# Substitutions in a minibinder against thioredoxin-dependent peroxiredoxin

The target was a thioredoxin-dependent peroxiredoxin, modelled with the sequence: MKTKELDAEELKEGDAAPDFELKDQDGKSVKLSDFKEKKVVLYFYPKDDTPGCTKEACSFRDHVGAFNDQDAVILGVSLDKADSHKKFISKFQLNFPLLCDEEAKVSKLFGVYKKKNLYARLFWGIERTTFVIDEQGKLKKVFRKVKVDGHTEEVLAALKG

The starting design was an 80-residue minibinder: GLEKLKDAMEDVEDEAEALPGVDTELLADIVELFKRARTVSDVRRAAREATRQYRRTRNPLTRSALMSIIVPAGEYLANQ

Computed backbone of the complex, before any changes:
């Protein structure tokens, strides 16, 4: 039996992306509305410096030129604190902001903070999700339950379409 | 089928990454064995390795993650 999500209606393509304000790794305030007239790749990942999250971040890092060609910025979001983000960025030479959602407020707002079941152990965490947001702040594409392999390519394709 | 099994294994890896104290490198290594699998024999070898690590691991969350791999792999193998 599939578990129905009960906390918020799921965001879908065509919806206005909710605005938010979070601190980046340096304590600088970042609002989604700061990026009017730009495309935004807003991706949510479970935790800094883990194998899958590292592979995802490094793949985005390696394709920064292609994202720039599409006039797109990348923002990463997890529940980690600024010190963790700083270490993760420094360790892997990441080249885009990582935002601190320590209370899961924005993750809940975007519907990606979900109850999970790992062999009879229930816990809450971020479901790996990427939102492609157009220049008008509308959700152009939503990728849920992201598989890291091939993901950068599908995001770039969504930006070009 | 095999691709559905691989998807399930990747889901376990992703879910485990959010848990404090889980041996995420061990799980990534095990999941990679399933991702590379092409034959039933490959799946059987990957499942045996996951079982071996389960027997050696004391951390309860890592054990739960390994069981989330072992049980579906066993179900797949039983249907071959």
């Amino acid at each position: 039996m599939k578990t129905k999500e009960l906390d918020a209606e799921e965001l879908k393509e065509g919806d206005a992306a909710p605005d938010f304000e979070l601190k980046d790794q340096d304590g600088k305030s970042v609002k989604l509305s700061d990026f009017k007239e730009k495309k935004v790749v807003l991706y949510f990942y479970p935790k800094d410096d883990t194998p899958g999250c590292t592979k995802e971040a490094c793949s985005f890092r390696d394709h920064v030129g292609a994202f720039n060609d599409q006039d797109a910025v990348i923002l990463g979001v997890s529940l980690d604190k600024a010190d963790s983000h700083k270490k993760f960025i420094s360790k892997f030479q990441l080249n885009f902001p990582l935002l601190c959602d320590e209370e899961a407020k924005v993750s809940k707002l975007f519907g990606v903070y979900k109850k999970k079941n790992l062999y009879a152990r229930l816990f809450w965490g971020i479901e790996r999700t990427t939102f492609v947001i157009d220049e008008q702040g509308k959700l152009k594409k939503v990728f849920r339950k992201v598989k890291v392999d091939g993901h950068t390519e599908e995001v770039l394709a969504a930006l070009k379409g | 089928g095999l691709e559905k099994l691989k998807d399930a294994m990747e889901d376990v890896e992703d879910e485990a990454e959010a848990l404090p104290g889980v041996d995420t490198e061990l799980l990534a290594d095990i999941v990679e064995l399933f991702k590379r699998a092409r034959t039933v024999s490959d799946v059987r070898r990957a499942a045996r390795e996951a079982t071996r690590q389960y027997r050696r691991t004391r951390n309860p969350l890592t054990r739960s993650a390994l069981m989330s791999i072992i049980v579906p792999a066993g179900e797949y193998l039983a249907n071959q």

The site on the target had three parts. A loop bearing Pro46, Lys47 and Thr50 led into a helix at Pro51, Gly52 and Cys53, with Arg128 nearby. A stretch of strand and loop presented Leu118, Tyr119 and Phe123 alongside Lys116 and Arg121. A charged patch comprised Lys55, Lys147 and Asp149. The binder met this surface with helices 1, 2 and 4 and the loop after helix 1.

The structures and binding effects described here, however plausible, were computed rather than measured. Each step was compared with the working design, the best variant up to that point.

## Step 1: Ala18Ile/Ser68Met

The Ala18Ile/Ser68Met variant was predicted to bind the target worse. Binder Ile18 rested against target Pro46, which alanine had only grazed. Binder Met68 lay against target Leu118 and Tyr119, with a backbone hydrogen bond to the latter, while binder Ala65 lost contact with Leu118. The added nonpolar contact apparently did not pay for itself, though neither substitution could be blamed alone. Both were discarded.

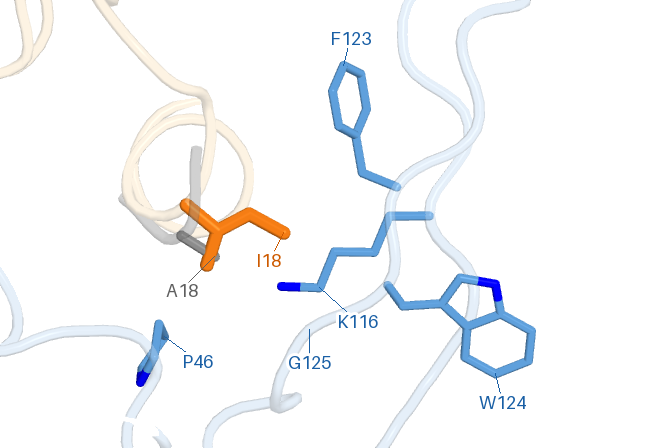
Ala18Ile, with the old side chain in gray, the new one in orange, and target residues including Pro46, Lys116 and Phe123 in blue. In every panel, a dashed line is a polar contact in that particular model; the text goes by what most predictions agree on, which may be fewer bonds.

## Step 2: Glu17Ser

Predicted affinity for the Glu17Ser variant went up, and it became the working design. On binder helix 1, Glu17 had formed hydrogen bonds to target Thr50 and the Gly52 backbone, and a salt bridge to Arg128. Serine scarcely reached target Lys47 and Thr50. The binder shifted, releasing target Lys147, and its Glu10 met target Pro51 and paired with Lys55. The gain may therefore have come from the new pose rather than from serine's own contacts.

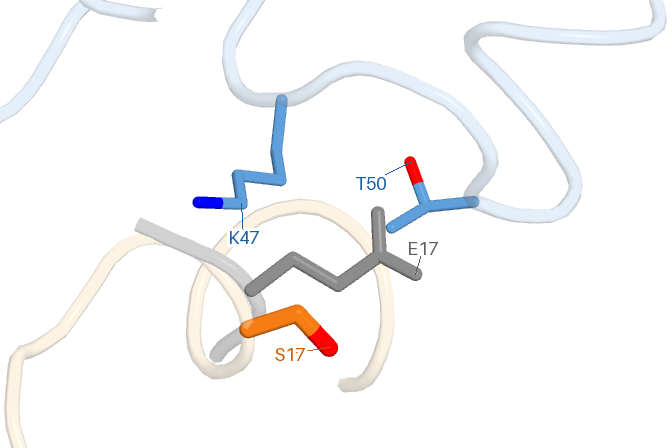
Glu17Ser beside target Lys47 and Thr50, with the old binder laid onto the new pose.

## Step 3: Leu19Phe

Given Leu19Phe, the binder was expected to bind the target worse, so leucine stayed. From the loop after binder helix 1, both side chains lay against target Phe123. Two aromatic rings can pack well together, and the contacts did not explain the loss.

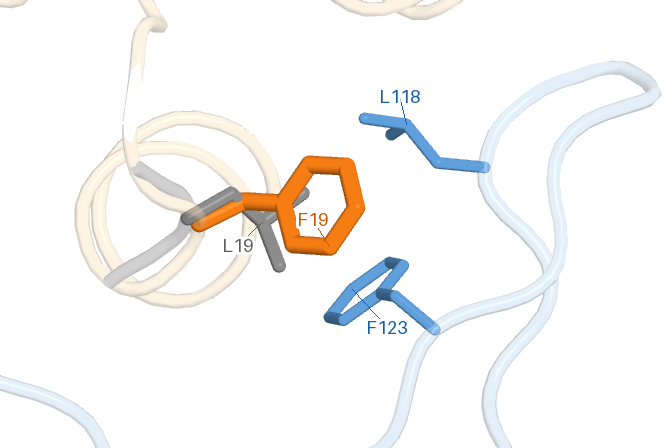
Leu19Phe with target Leu118 and Phe123.

## Step 4: Leu19Tyr

The Leu19Tyr variant was predicted to bind the target far worse and was set aside. The binder could not be placed reliably, so no new contacts could be read. Together with the phenylalanine result, this suggested that the space beside target Phe123 suited a branched aliphatic side chain better than a large, flat ring.

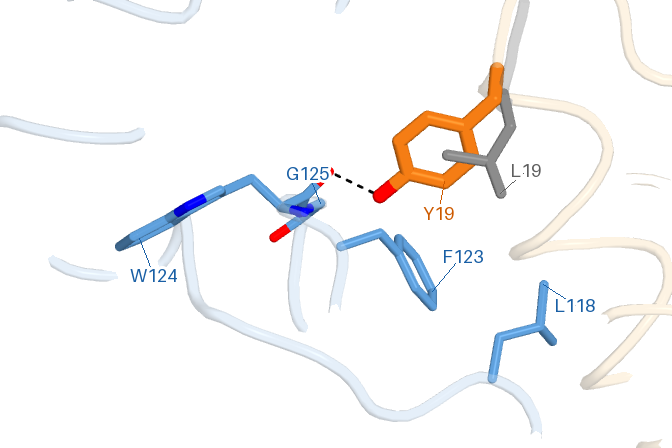
Leu19Tyr with target Leu118, Phe123, Trp124 and Gly125.

## Step 5: Ser64Trp

Predicted affinity for the Ser64Trp variant went down. On binder helix 4, Ser64 had touched target Leu118 and Arg121 and formed a hydrogen bond to the arginine. Tryptophan spread across target Tyr119, Ala120 and Arg121 but gave up that bond and the Leu118 contact. A small hydroxyl group seemed the better partner here, and serine was retained.

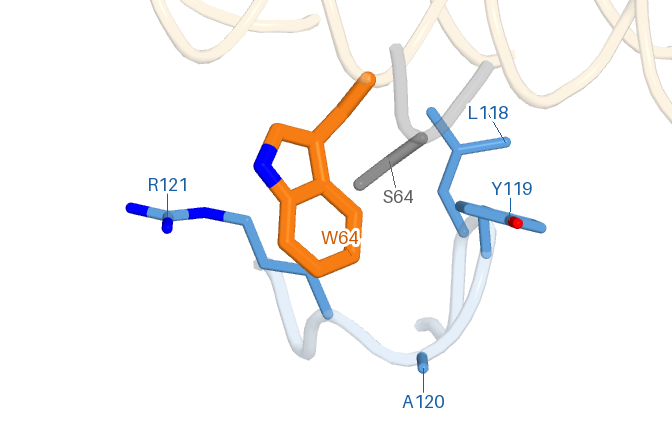
Ser64Trp with target Leu118, Tyr119, Ala120 and Arg121.

## Step 6: Glu15Ala

With Glu15Ala, the binder was expected to bind the target better, and the substitution joined Ser17 in the working design. On binder helix 1, Glu15 had formed a salt bridge with target Lys116, whereas alanine sat against both Lys116 and Leu118. The pose shifted again: binder Val12 reached target Leu118, binder Ser17 met target Thr50, and binder Glu10 left target Pro51 and Lys55 for Lys147. A methyl group probably fitted this partly nonpolar surface better than a carboxylate, which is costly to withdraw from water.

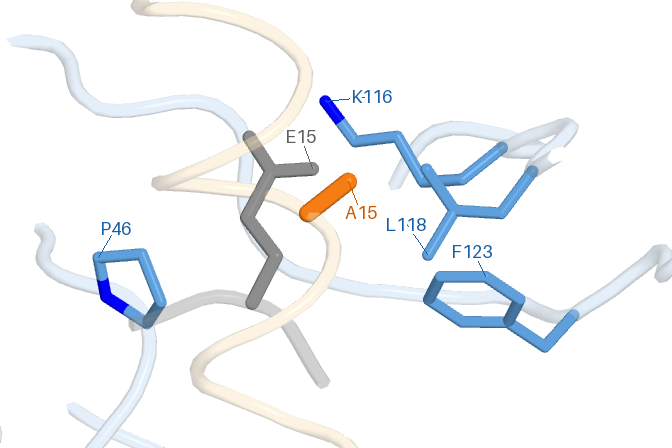
Glu15Ala with target Pro46, Lys116, Leu118 and Phe123.

## Step 7: Ser17Phe

The Ser17Phe variant was predicted to bind the target far worse and was not kept. The ring preserved serine's contact with target Thr50 and added Pro51. Although helix 1 gained other contacts, binder Ala15 lost target Lys116 and binder Ala28 lost target Pro51. The bulky ring may have disturbed the seating of the binder's helices.

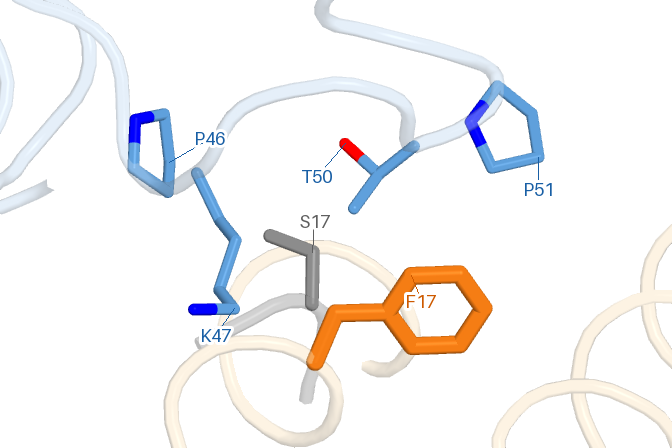
Ser17Phe with target Pro46, Lys47, Thr50 and Pro51.

## Step 8: Ala16Phe

Predicted affinity for the Ala16Phe variant fell sharply, and alanine was retained. Neither side chain at this helix 1 position did more than brush target Leu118. Elsewhere, binder Val12, Ala15 and Lys35 lost their respective contacts with target Leu118, Lys116 and Asp149. The damage therefore appeared indirect, perhaps arising from altered packing within the binder.

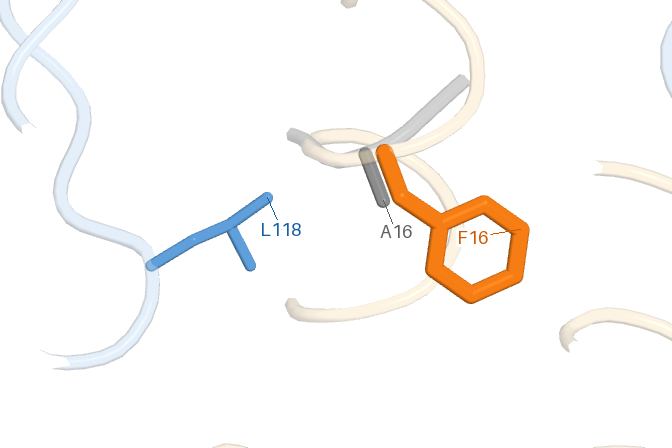
Ala16Phe with target Leu118.

## Step 9: Asp7Trp/Asp14Met

Given Asp7Trp/Asp14Met, the binder was expected to bind the target far worse, and the pair was dropped. On binder helix 1, Asp7 had only skimmed target Lys147, while Asp14 had formed a salt bridge with target Arg128. No dependable arrangement of the new complex emerged. Losing the charge at position 14 was a plausible cause, but its effect could not be separated from that of the tryptophan.

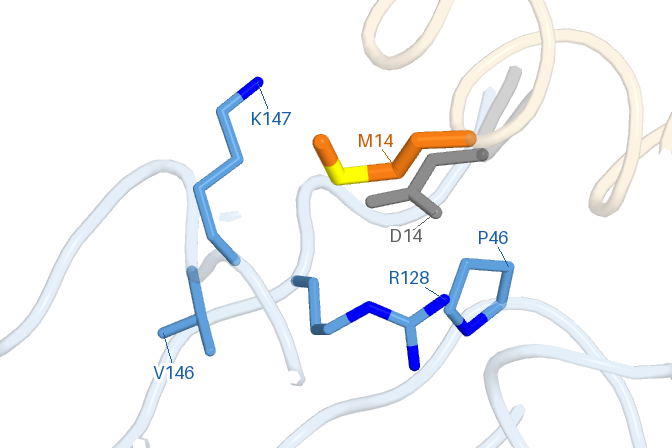
Asp14Met with target Pro46, Arg128, Val146 and Lys147.

## Step 10: Glu10Asp

The Glu10Asp variant was predicted to bind the target worse. On binder helix 1, Glu10 had rested against target Lys147, which aspartate hardly reached. Aspartate keeps the charge but is one methylene shorter, so length seemed to matter. Glutamate remained.

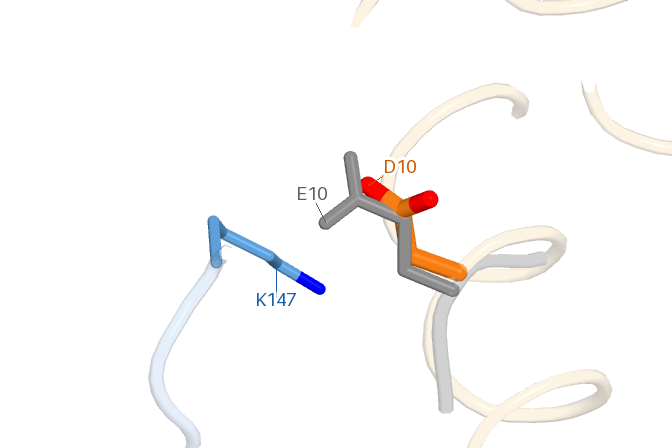
Glu10Asp with target Lys147.

## Step 11: Thr24Arg

Predicted affinity for the Thr24Arg variant dropped steeply, leaving the working design unchanged. On binder helix 2, Thr24 had made only glancing contact with target Thr50 and Pro51. Arginine extended to target Lys47, and the salt bridge from binder Lys35 to target Asp149 disappeared. That loss, or the approach of two positive side chains, may have outweighed new contacts elsewhere with target Leu118 and Phe123.

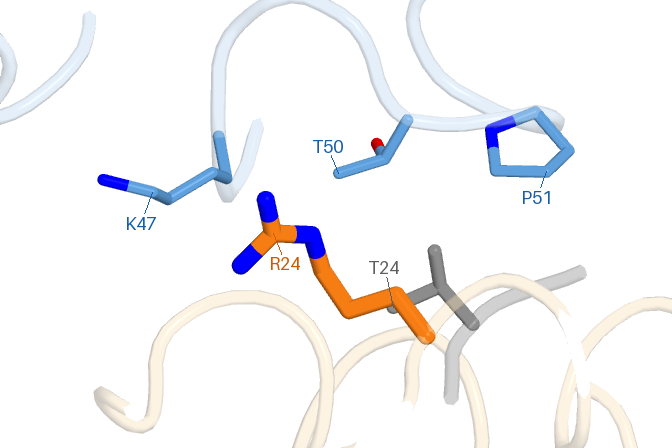
Thr24Arg with target Lys47, Thr50 and Pro51.

## Step 12: Pro60Glu

With Pro60Glu, the binder was expected to bind the target much as before, and the substitution was not adopted. On binder helix 4, proline had scarcely met target Arg121, whereas glutamate formed a salt bridge with it. Surface charge pairs often add little because water already solvates both partners, which may have been the case here.

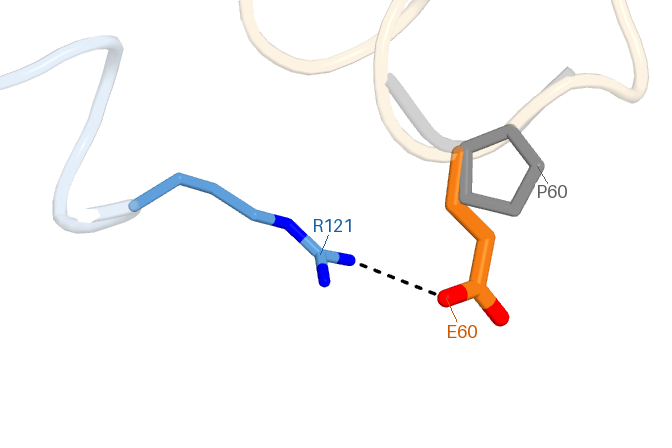
Pro60Glu with target Arg121.

## Step 13: Met67Ala

The Met67Ala variant was predicted to bind the target about as well. Both residues contacted target Tyr119 from binder helix 4, suggesting that methionine's extra length contributed little. The working design kept Met67.

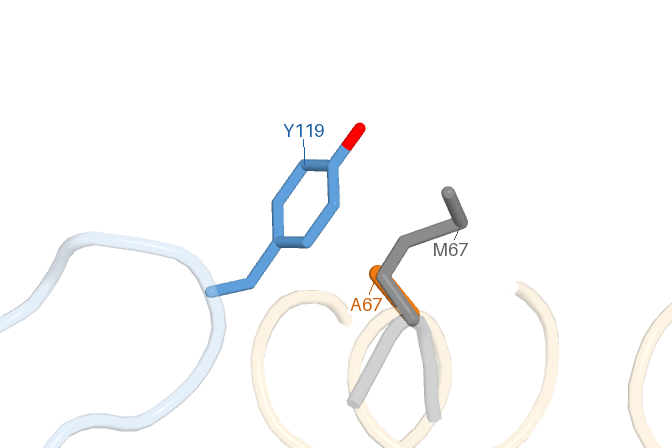
Met67Ala with target Tyr119.

## Step 14: Ser17Glu

Predicted affinity for the Ser17Glu variant went up, and it became the working design. Serine had simply rested on target Thr50. Glutamate restored the hydrogen bonds to target Thr50 and the Gly52 backbone and the salt bridge to Arg128, although binder Val12 and Ser64 lost some packing. A carboxylate suits the start of a helix, where backbone amides are free to donate hydrogen bonds.

This reversed step 2, but with alanine now at binder position 15. The preference at position 17 thus depended on position 15, perhaps because alanine allowed a pose in which these polar contacts cost less to make.

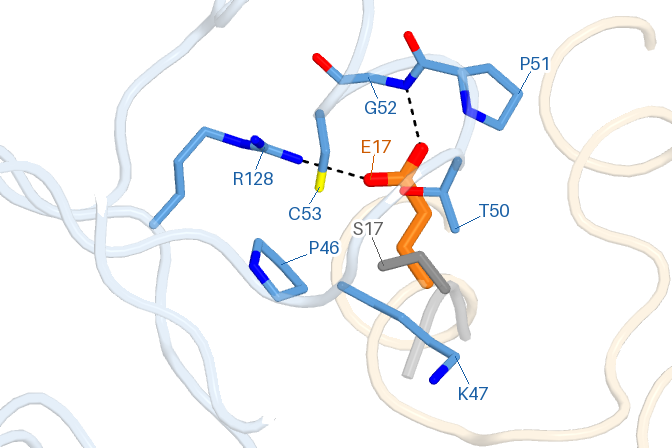
Ser17Glu with target residues including Thr50, Pro51, Gly52, Cys53 and Arg128.

## Step 15: Glu13Gln/Leu27Val

Given Glu13Gln/Leu27Val, the binder was expected to bind the target better, and both substitutions were carried forward. Position 13 on binder helix 1 still only grazed target Pro51 and Gly52, and position 27 on helix 2 had no consistent target contact before or after. Binder Glu17, however, gained contact with target Pro51 and a hydrogen bond to the Cys53 backbone. Removing a nearby negative charge or adjusting the binder's internal packing may have helped it settle, but neither substitution was tested alone.

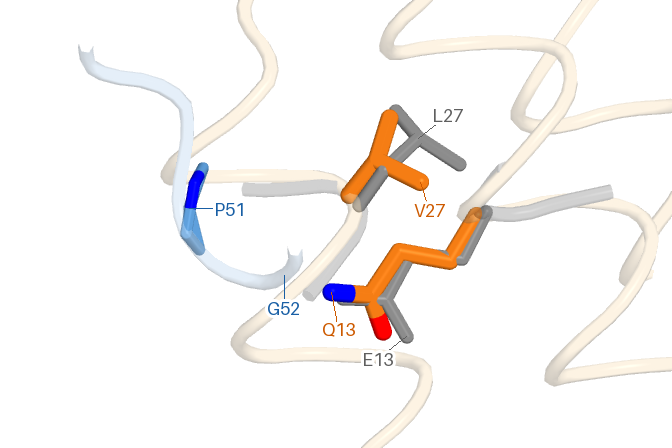
Glu13Gln/Leu27Val with target Pro51 and Gly52.

## Step 16: Ala28Leu

The Ala28Leu variant was predicted to bind the target far worse and was discarded. Both side chains met target Pro51 from binder helix 2, but with leucine present, binder Glu17 lost its own contact with that proline. Binder Lys35 also moved away from the like charge of target Lys55, evidently without compensating. Leucine may have propped apart surfaces that alanine allowed to close.

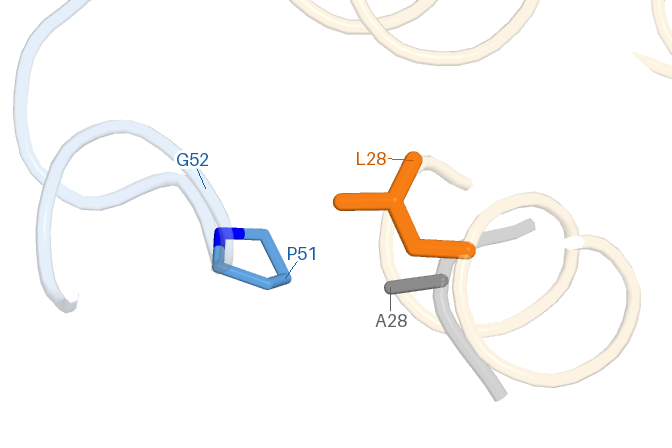
Ala28Leu with target Pro51 and Gly52.

## Step 17: Glu17Asp/Glu25Asp

Predicted affinity for the Glu17Asp/Glu25Asp variant fell greatly, so both glutamates stayed. Binder Asp17 kept the bonds to target Thr50, Gly52 and Arg128 but lost Pro51 and the Cys53 backbone. On binder helix 2, Asp25 largely withdrew from target Pro51, while binder Thr24 moved from target Thr50 to Pro51. Both charges were conserved, which pointed to insufficient reach at one or both positions.

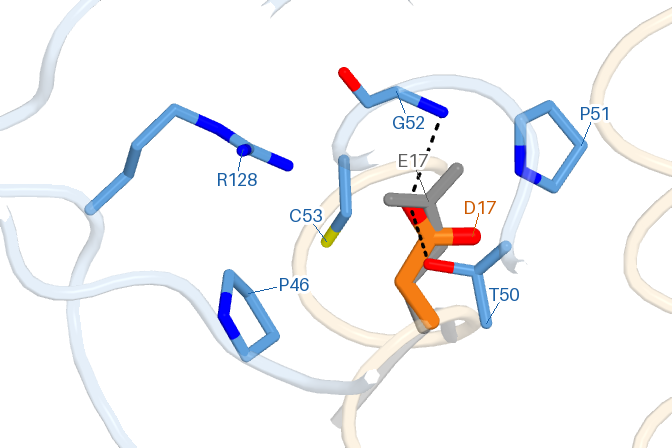
Glu17Asp with target residues including Thr50, Pro51, Gly52, Cys53 and Arg128.

## The final design: Glu13Gln/Glu15Ala/Leu27Val

The best design overall carried Glu13Gln/Glu15Ala/Leu27Val and was predicted to bind far better than the start, with a confidently modelled interface. Its sequence was: GLEKLKDAMEDVQDAAEALPGVDTELVADIVELFKRARTVSDVRRAAREATRQYRRTRNPLTRSALMSIIVPAGEYLANQ

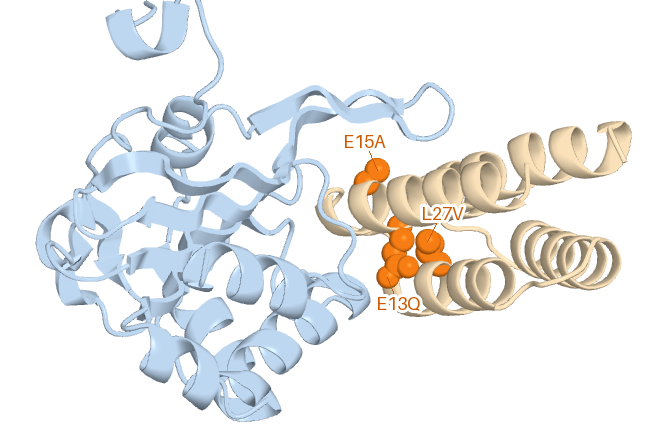
The final complex, with the target in pale blue, the binder in pale orange, and the side chains that differ from the start as orange spheres.

## What the target wants from a binder

The predictions favored acidic side chains of sufficient reach along binder helix 1. Glu17 engaged target Thr50 through Cys53 and Arg128, though it outperformed serine only once binder position 15 was alanine. Binder Asp14 also paired with target Arg128, while binder Asp11 and Glu10 met target Lys147, with glutamate preferred to aspartate at position 10.

At nonpolar contacts, the predictions favored compact aliphatic residues: binder Ala15 against target Leu118, binder Leu19 against target Phe123, and binder Ala28 against target Pro51. On binder helix 4, Ser64 and Ser68 supplied hydrogen bonds to target Arg121 and the Tyr119 backbone, respectively, supported by packing from binder Leu61, Met67 and Val71. Positions 60 and 67 tolerated the substitutions tried, and binder Gln13 and Val27 were favored as a pair.

The predictions disfavored aromatic rings at binder positions 16, 17, 19 and 64, leucine at 28, arginine at 24, the joint replacement of the acids at 7 and 14 with nonpolar residues, and the joint shortening of those at 17 and 25. Overall, they favored close fit around well-placed polar groups over added bulk or additional salt bridges.